User: Which surface of human SH3BGRL does this antibody Fv cover?

Target: VIRVYIASSSGSTAIKKKQQDVLGFLEANKIGFEEKDIAANEENRKWMRENVPENSRPATGYPLPPQIFNESQYRGDYDAFFEARENNAVYAFLGLTAPPGSKEAEVQAKQQA

Starting design: VH: EVQLVESGAEVKKPGSSVKVSCKASGGTFSNYAISWVRQAPGQGPEWMGGIIPILGIAKYAPKFQGRVTITADDFAGTVYMELSSLRSEDTAMYYCAKDSSGWYDFDYWGKGTTVTVSS VL: QSVLTQPPSVSAAPGQKVTISCSGSSSNIGNDYVSWYQQLPGTAPKLLIYENNKRPSGIPDRFSGSKSGTSATLGITGLQTGDEANYYCGTWDSSLSAYVVFGGGTKLTVL

Folding the sequences together gives this model.
């Protein structure tokens, strides 16, 4: 299952919008997911911090939500998600099989040819 | 490098409130956590609470829940601590401290500011 | 009545070594990272050890930290008169709501 770590209490317009873009995409495409709120649950904050890879952390400070996992496998942050969406590679980014007949499945078939 | 500067020393009467500020060099907090820690004369440090300004997450020690409010103005790069219903045992040095790791390992401390509560 | 218990004082001669203990519980040291702070007279605390055994830049390797079960230990070797200070352990406690706790402190005297 896809897990998206978010901060419900963030006052940052940028963070709120990025979180909404990710969650809205998953909902619109009927991709199953769980929200993990780091503001409401300290164990979620601890887990996210421990499981975002060192090379994906900012040079200083705290890794910012949204952070996207498939089960316990780190998939990326908002920028990685945005880039995957722009390239019709969101299912691959999430570690999921693209639906048959989708544009992403079409792109993958063409690249293998 | 971050420098933290607390507002000036205060003398207050019992029953009043105090609001102390902490300003970071460079004008903004990024995704740091900022905490308030006090130390009464001859005593060890005592964590009052902390905030991660960009995330809007504030936590308070149980002892201070209901009397302390910690807020941030991220645009001004300033964190505030307000302690209400002051009494003589609140006389202490008050520090702001930065935690860059998110584990409350306070790697940078201000010089502290004194709050004295006397009649 | 600190959640974290430290000996009130320790002493040793210059050049010797000393250890300072910090006893907690499964709700704090047993489950979370421990940090150590040095406080010289008239100054703010200074981080010596974080994440149980790591040193910030500028802290000499004669300062070391370790953790076993619900106890943590600060080790100081090659004692210098400038090490005379109060030392505090710190960690998260999750027993009520997650919050930071410090030990009551240990005064190190270098004789």
């Amino acid at each position: 299952v896809i897990r998206v770590y978010i901060a419900s209490s963030s006052g940052s317009t940028a963070i709120k919008k990025k979180q909404q873009d990710v969650l809205g995409f998953l909902e619109a495409n009927k991709i199953g997911f769980e929200e993990k709120d780091i503001a409401a649950n300290e164990e979620n904050r601890k887990w996210m911090r421990e499981n975002v890879p060192e090379n994906s952390r900012p040079a200083t400070g705290y890794p910012l939500p949204p952070q996207i996992f498939n089960e316990s496998q780190y998939r990326g942050d908002y920028d990685a998600f945005f880039e995957a969406r722009e390239n019709n590679a969101v299912y691959a980014f999430l570690g999921l099989t693209a639906p048959p007949g989708s544009k992403e499945a079409e792109v993958q078939a063409k690249q293998q040819a | 490098e971050v420098q933290l500067v607390e507002s000036g020393a205060e003398v207050k009467k019992p029953g009043s409130s105090v609001k102390v500020s902490c300003k970071a060099s460079g004008g903004t907090f990024s995704n740091y956590a900022i905490s308030w820690v006090r130390q009464a004369p001859g005593q060890g440090p005592e964590w009052m609470g902390g905030i991660i300004p960009i995330l809007g997450i504030a936590k308070y020690a149980p002892k201070f829940q209901g009397r302390v409010t910690i807020t941030a103005d991220d645009f001004a790069g300033t964190v505030y601590m307000e302690l209400s219903s002051l009494r003589s045992e609140d006389t202490a040095m008050y520090y702001c401290a930065k935690d860059s790791s998110g584990w409350y390992d306070f790697d940078y401390w201000g010089k502290g500011t004194t709050v004295t509560v006397s009649s | 009545q600190s959640v974290l218990t430290q000996p009130p004082s320790v002493s040793a001669a210059p050049g010797q070594k000393v250890t300072i203990s910090c006893s907690g519980s499964s709700s704090n040291i047993g489950n979370d990272y421990v940090s150590w702070y040095q406080q010289l007279p008239g100054t703010a605390p200074k981080l010596l050890i974080y994440e149980n055994n790591k040193r910030p830049s500028g802290i000499p390797d004669r300062f070391s930290g370790s953790k076993s079960g619900t106890s943590a230990t600060l080790g100081i070797t090659g004692l210098q008169t400038g090490d005379e200070a109060n030392y505090y352990c710190g960690t998260w406690d999750s027993s009520l709501s997650a919050y930071v706790v410090f030990g009551g402190g240990t005064k190190l005297t270098v004789l």

Expert: It covers a charged helix and neighbouring loops. All structures and outcomes here are computed, not measured. Binder residues are marked HC (heavy chain) or LC (light chain), target residues are unmarked, and numbering is sequential along each chain.

User: What does LC S to D at position 94 do?

Expert: This CDR-L3 serine has no stable contact. Predicted binding is slightly weaker, so the start remains the working design. The aspartate forms a salt bridge with K46, which leaves the decline unexplained.

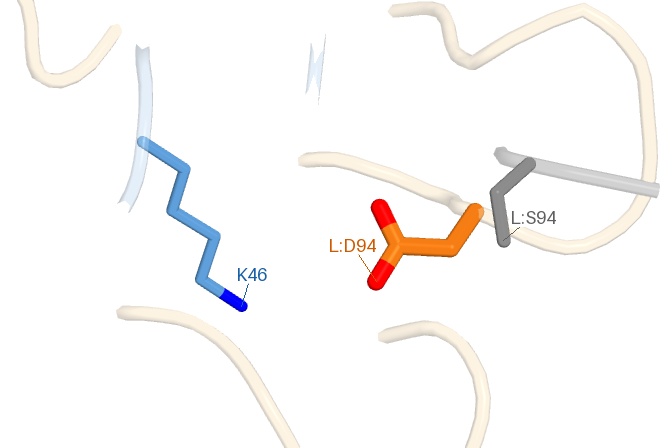
LC S to D at position 94 beside K46, with the old side chain gray, the new orange and target residues blue. These views use one predicted model apiece and draw its polar contacts as dashes; the discussion ignores those that don't recur across predictions.

User: And HC T to P at position 28?

Expert: The threonine, in CDR-H1, holds nothing on the target. Predicted binding is essentially unchanged, and the mutation is dropped. Proline makes no lasting contact either.

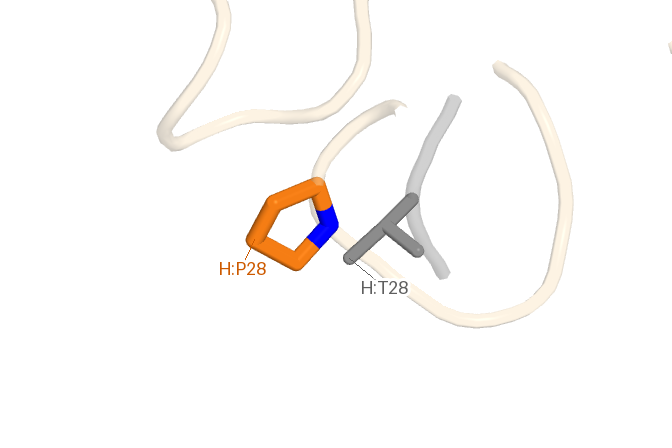
HC T to P at position 28, with no target residue near enough to draw.

User: What about HC I to Q at position 54, G to T at 56 and Y to D at 104?

Expert: The isoleucine lies against S12, I15 and L64 and makes a backbone hydrogen bond to S10. The glycine bonds to S9, and the tyrosine meets R45. The predicted effect is negative, and the variant is discarded. It has no reliable modelled placement, though losing hydrophobic packing is a plausible cause.

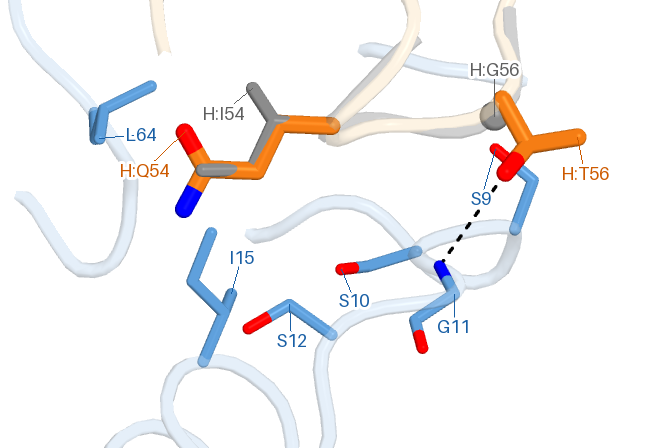
HC I to Q at position 54 and G to T at 56, near S9, S10, I15 and L64.

User: Suppose HC takes T to P at position 28, N to D at 31 and D to E at 105, with LC N to D at 31 and V to E at 100?

Expert: Only the asparagines engage beforehand: HC N31 against G61 and L64, LC N31 through a backbone bond to K46. Predicted binding is slightly stronger, making this the working design. HC D31 makes a backbone bond to Y62, and LC D31 adds a salt bridge with K46. That pairing may help, but its contribution is not isolated.

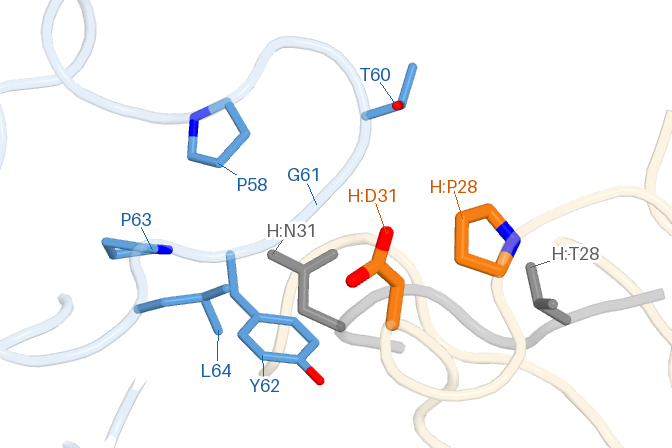
HC N to D at position 31 and T to P at 28, with G61, Y62 and L64.

User: How about HC P to A at position 53 and S to Y at 100, with LC D to G at 31?

Expert: The proline grazes G11, the serine skims T60 to Y62, and the aspartate pairs with K46. Predicted binding is far weaker, so none is kept. The new contacts are uncertain. Tyrosine may crowd the target loop, while glycine gives up a charge pair.

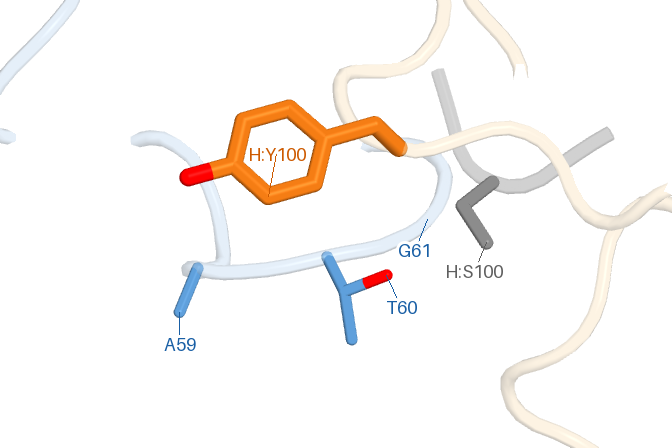
HC S to Y at position 100, beside A59, T60 and G61.

User: And HC A to V at position 33, L to F at 55 and G to T at 56?

Expert: The alanine brushes Y62, the leucine nestles against I38, Y62 and P65, and the glycine bonds to S9. The predicted effect is strongly negative, and the working design stands. No dependable pose emerges; perhaps the larger side chains do not fit.

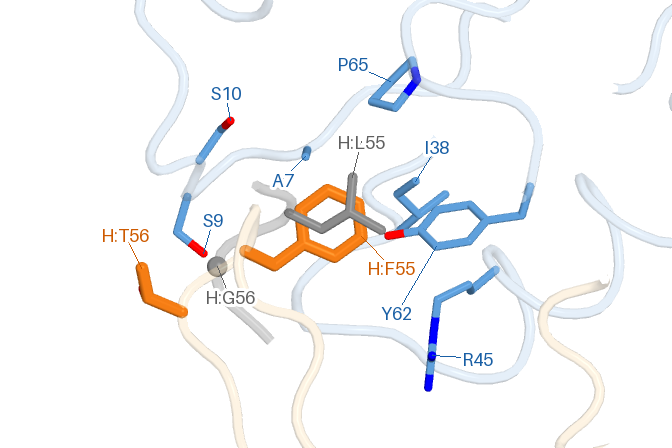
HC L to F at position 55 and G to T at 56, near S9, I38, Y62 and P65.

User: What follows from HC D to N at position 31, A to T at 58, W to Y at 103 and Y to W at 104?

Expert: The aspartate bonds to Y62, and the alanine has no partner. In CDR-H3, tryptophan covers R45, K46 and R49, and tyrosine bonds to R45. The predicted effect is slightly positive, and this becomes the working design. HC Y103 rests on R49, while HC N31 and HC W104 only graze the target. Packing gained elsewhere, HC L55 with A7 and LC W92 with E42, may compensate.

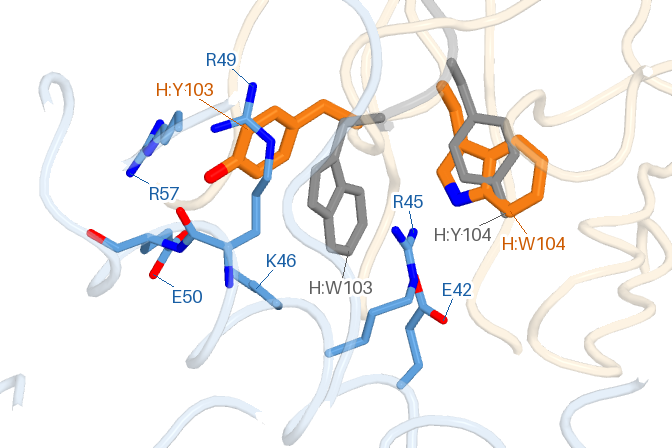
HC W to Y at position 103 and Y to W at 104, with E42, R45, K46 and R49.

User: What about HC I to M at position 52 and W to Y at 104, plus LC K to R at 54 and A to G at 98?

Expert: The isoleucine sits against R45 and Y62, the tryptophan brushes E42 and R45, and neither LC residue engages. Predicted binding comes out slightly weaker, so these are dropped. HC Y104 bonds to R45, but HC M52 loses Y62 and HC S100 loses a backbone bond with G61, possibly outweighing that gain.

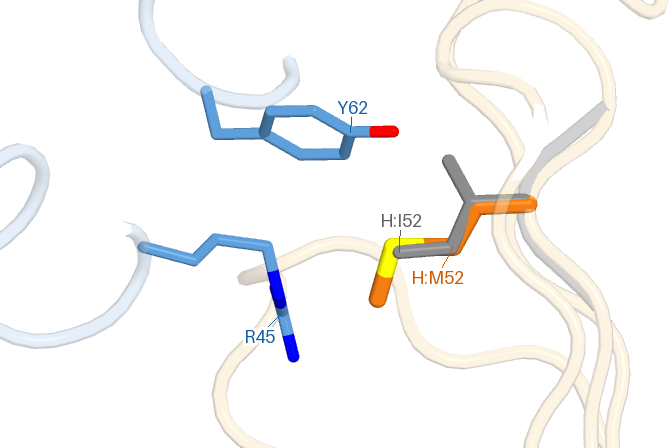
HC I to M at position 52, beside R45 and Y62.

User: And HC I to M at position 52 with Y to W at 103?

Expert: The isoleucine contacts R45 and Y62, the tyrosine R49. The predicted effect is neutral, and neither is adopted. Those contacts persist and tryptophan adds E50, perhaps offset by HC I54 losing I15 and L64.

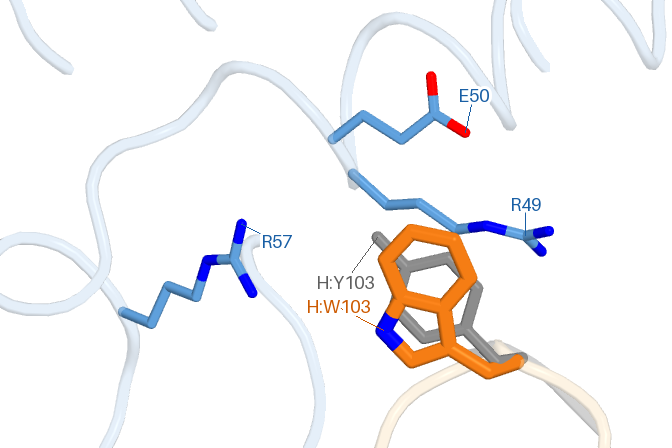
HC Y to W at position 103, near R49, E50 and R57.

User: What does HC Y to M at position 32 do?

Expert: The tyrosine only skims Y62. Predicted binding stays about level, and tyrosine is retained. Methionine finds no stable partner, suggesting that the ring contributes little here.

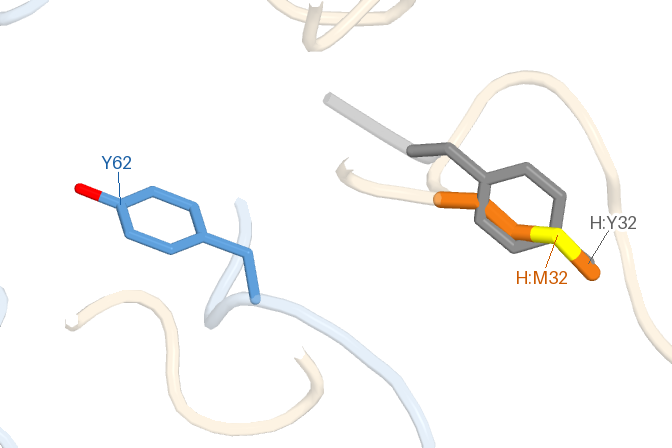
HC Y to M at position 32, with Y62.

User: And HC I to M at position 52 with LC K to R at 54?

Expert: The isoleucine meets R45 and Y62, while the lysine is unengaged. Predicted binding hardly moves, so the working design stays. Methionine keeps both partners and arginine just reaches E54, consistent with conservative swaps.

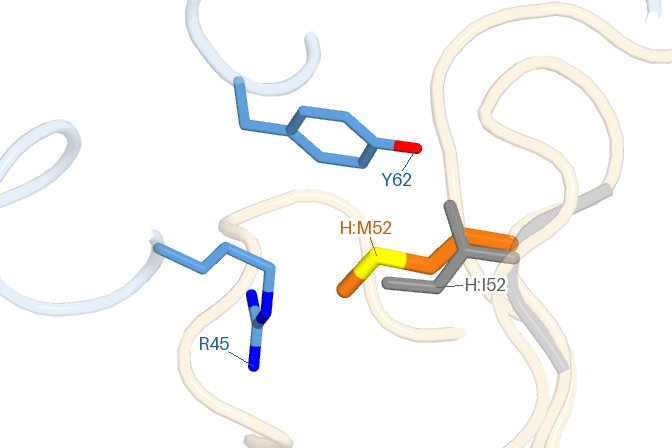
HC I to M at position 52, next to R45 and Y62.

User: Suppose HC takes Y to W at position 103 and W to Y at 104, with LC E to D at 51, K to R at 54 and S to R at 94?

Expert: Beforehand, tyrosine rests on R49, tryptophan grazes E42 and R45, and glutamate brushes R49. The lysine and serine lack partners. Predicted binding is stronger, and all are carried forward. HC W103 spans E42, R45, K46 and R49, and HC Y104 hydrogen bonds to E42 and R45. Salt bridges join LC D51 to R49, LC R54 to E54 and LC R94 to E43, although LC R94 also approaches the positive K46. Better charge matching probably helps, but no single mutation can be credited.

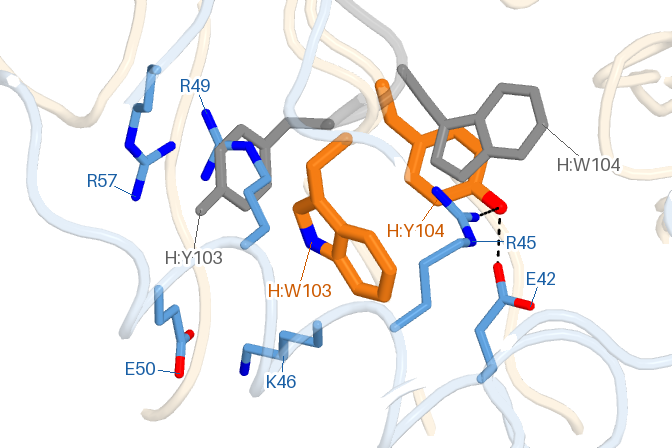
HC Y to W at position 103 and W to Y at 104, with E42, R45, K46 and R49.

User: How about HC S to H at position 35, G to E at 50 and I to M at 52?

Expert: Only the isoleucine touches the target, at R45 and Y62. The predicted effect is negative, and the variant is set aside. HC E50 pairs with R45, but CDR-H3 loses backbone bonds to R45 and R49, so the added bulk may displace that loop.

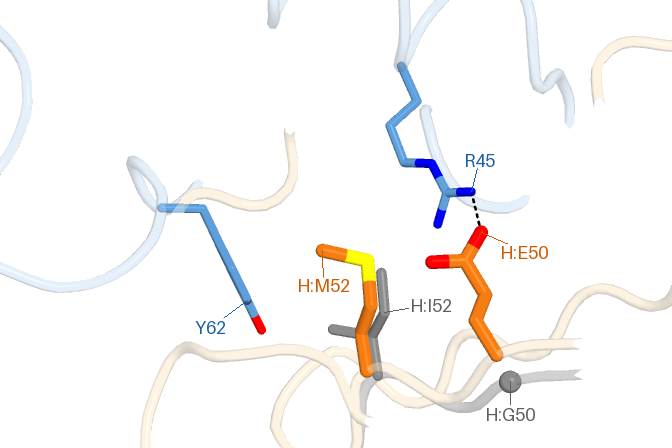
HC I to M at position 52 and G to E at 50, beside R45 and Y62.

User: And HC G to S at position 50?

Expert: The glycine has no stable contact. Predicted binding is about the same, and glycine stays. Serine has none either, and is presumably small enough to fit.

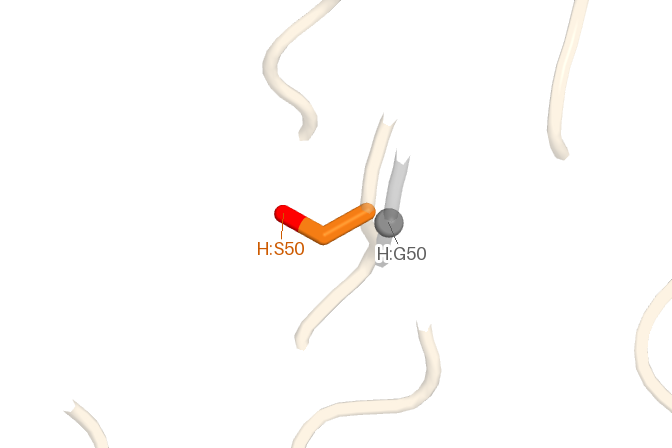
HC G to S at position 50, with no target residue close enough to show.

User: Which design comes out best overall?

Expert: The working design that introduces LC D51 and LC R94. Its predicted binding is far stronger than the start's, with moderate confidence in the modelled interface. It differs from the start by HC P28, T58 and E105, and LC D31, D51, R54, R94 and E100.

Final design: VH: EVQLVESGAEVKKPGSSVKVSCKASGGPFSNYAISWVRQAPGQGPEWMGGIIPILGITKYAPKFQGRVTITADDFAGTVYMELSSLRSEDTAMYYCAKDSSGWYEFDYWGKGTTVTVSS VL: QSVLTQPPSVSAAPGQKVTISCSGSSSNIGDDYVSWYQQLPGTAPKLLIYDNNRRPSGIPDRFSGSKSGTSATLGITGLQTGDEANYYCGTWDRSLSAYEVFGGGTKLTVL

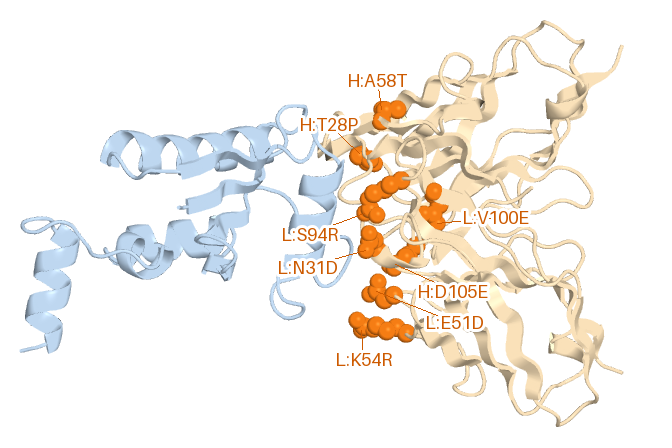
The final complex, with the target pale blue, the binder pale orange and side chains that differ from the start as orange spheres.

User: What does this target want from a binder?

Expert: Over the target's loops, the predictions favor aliphatic side chains at HC 52, 54 and 55, against Y62, L64 and P65, with HC G56 beside S9. Along the helix they favor aromatics, HC W103 and Y104 in the best design, surrounded by matching charges: acids at LC 32, LC 51 and HC 105 for K46 and R49, and arginines at LC 54 and 94 for E54 and E43.

They disfavor variants that add bulk at HC 50, 55, 56 or 100, serine at HC 50 excepted, or that put glutamine at HC 54 and aspartate at HC 104, although this evidence comes from combined mutations. A new salt bridge is not enough by itself, especially where existing packing and backbone bonds are lost.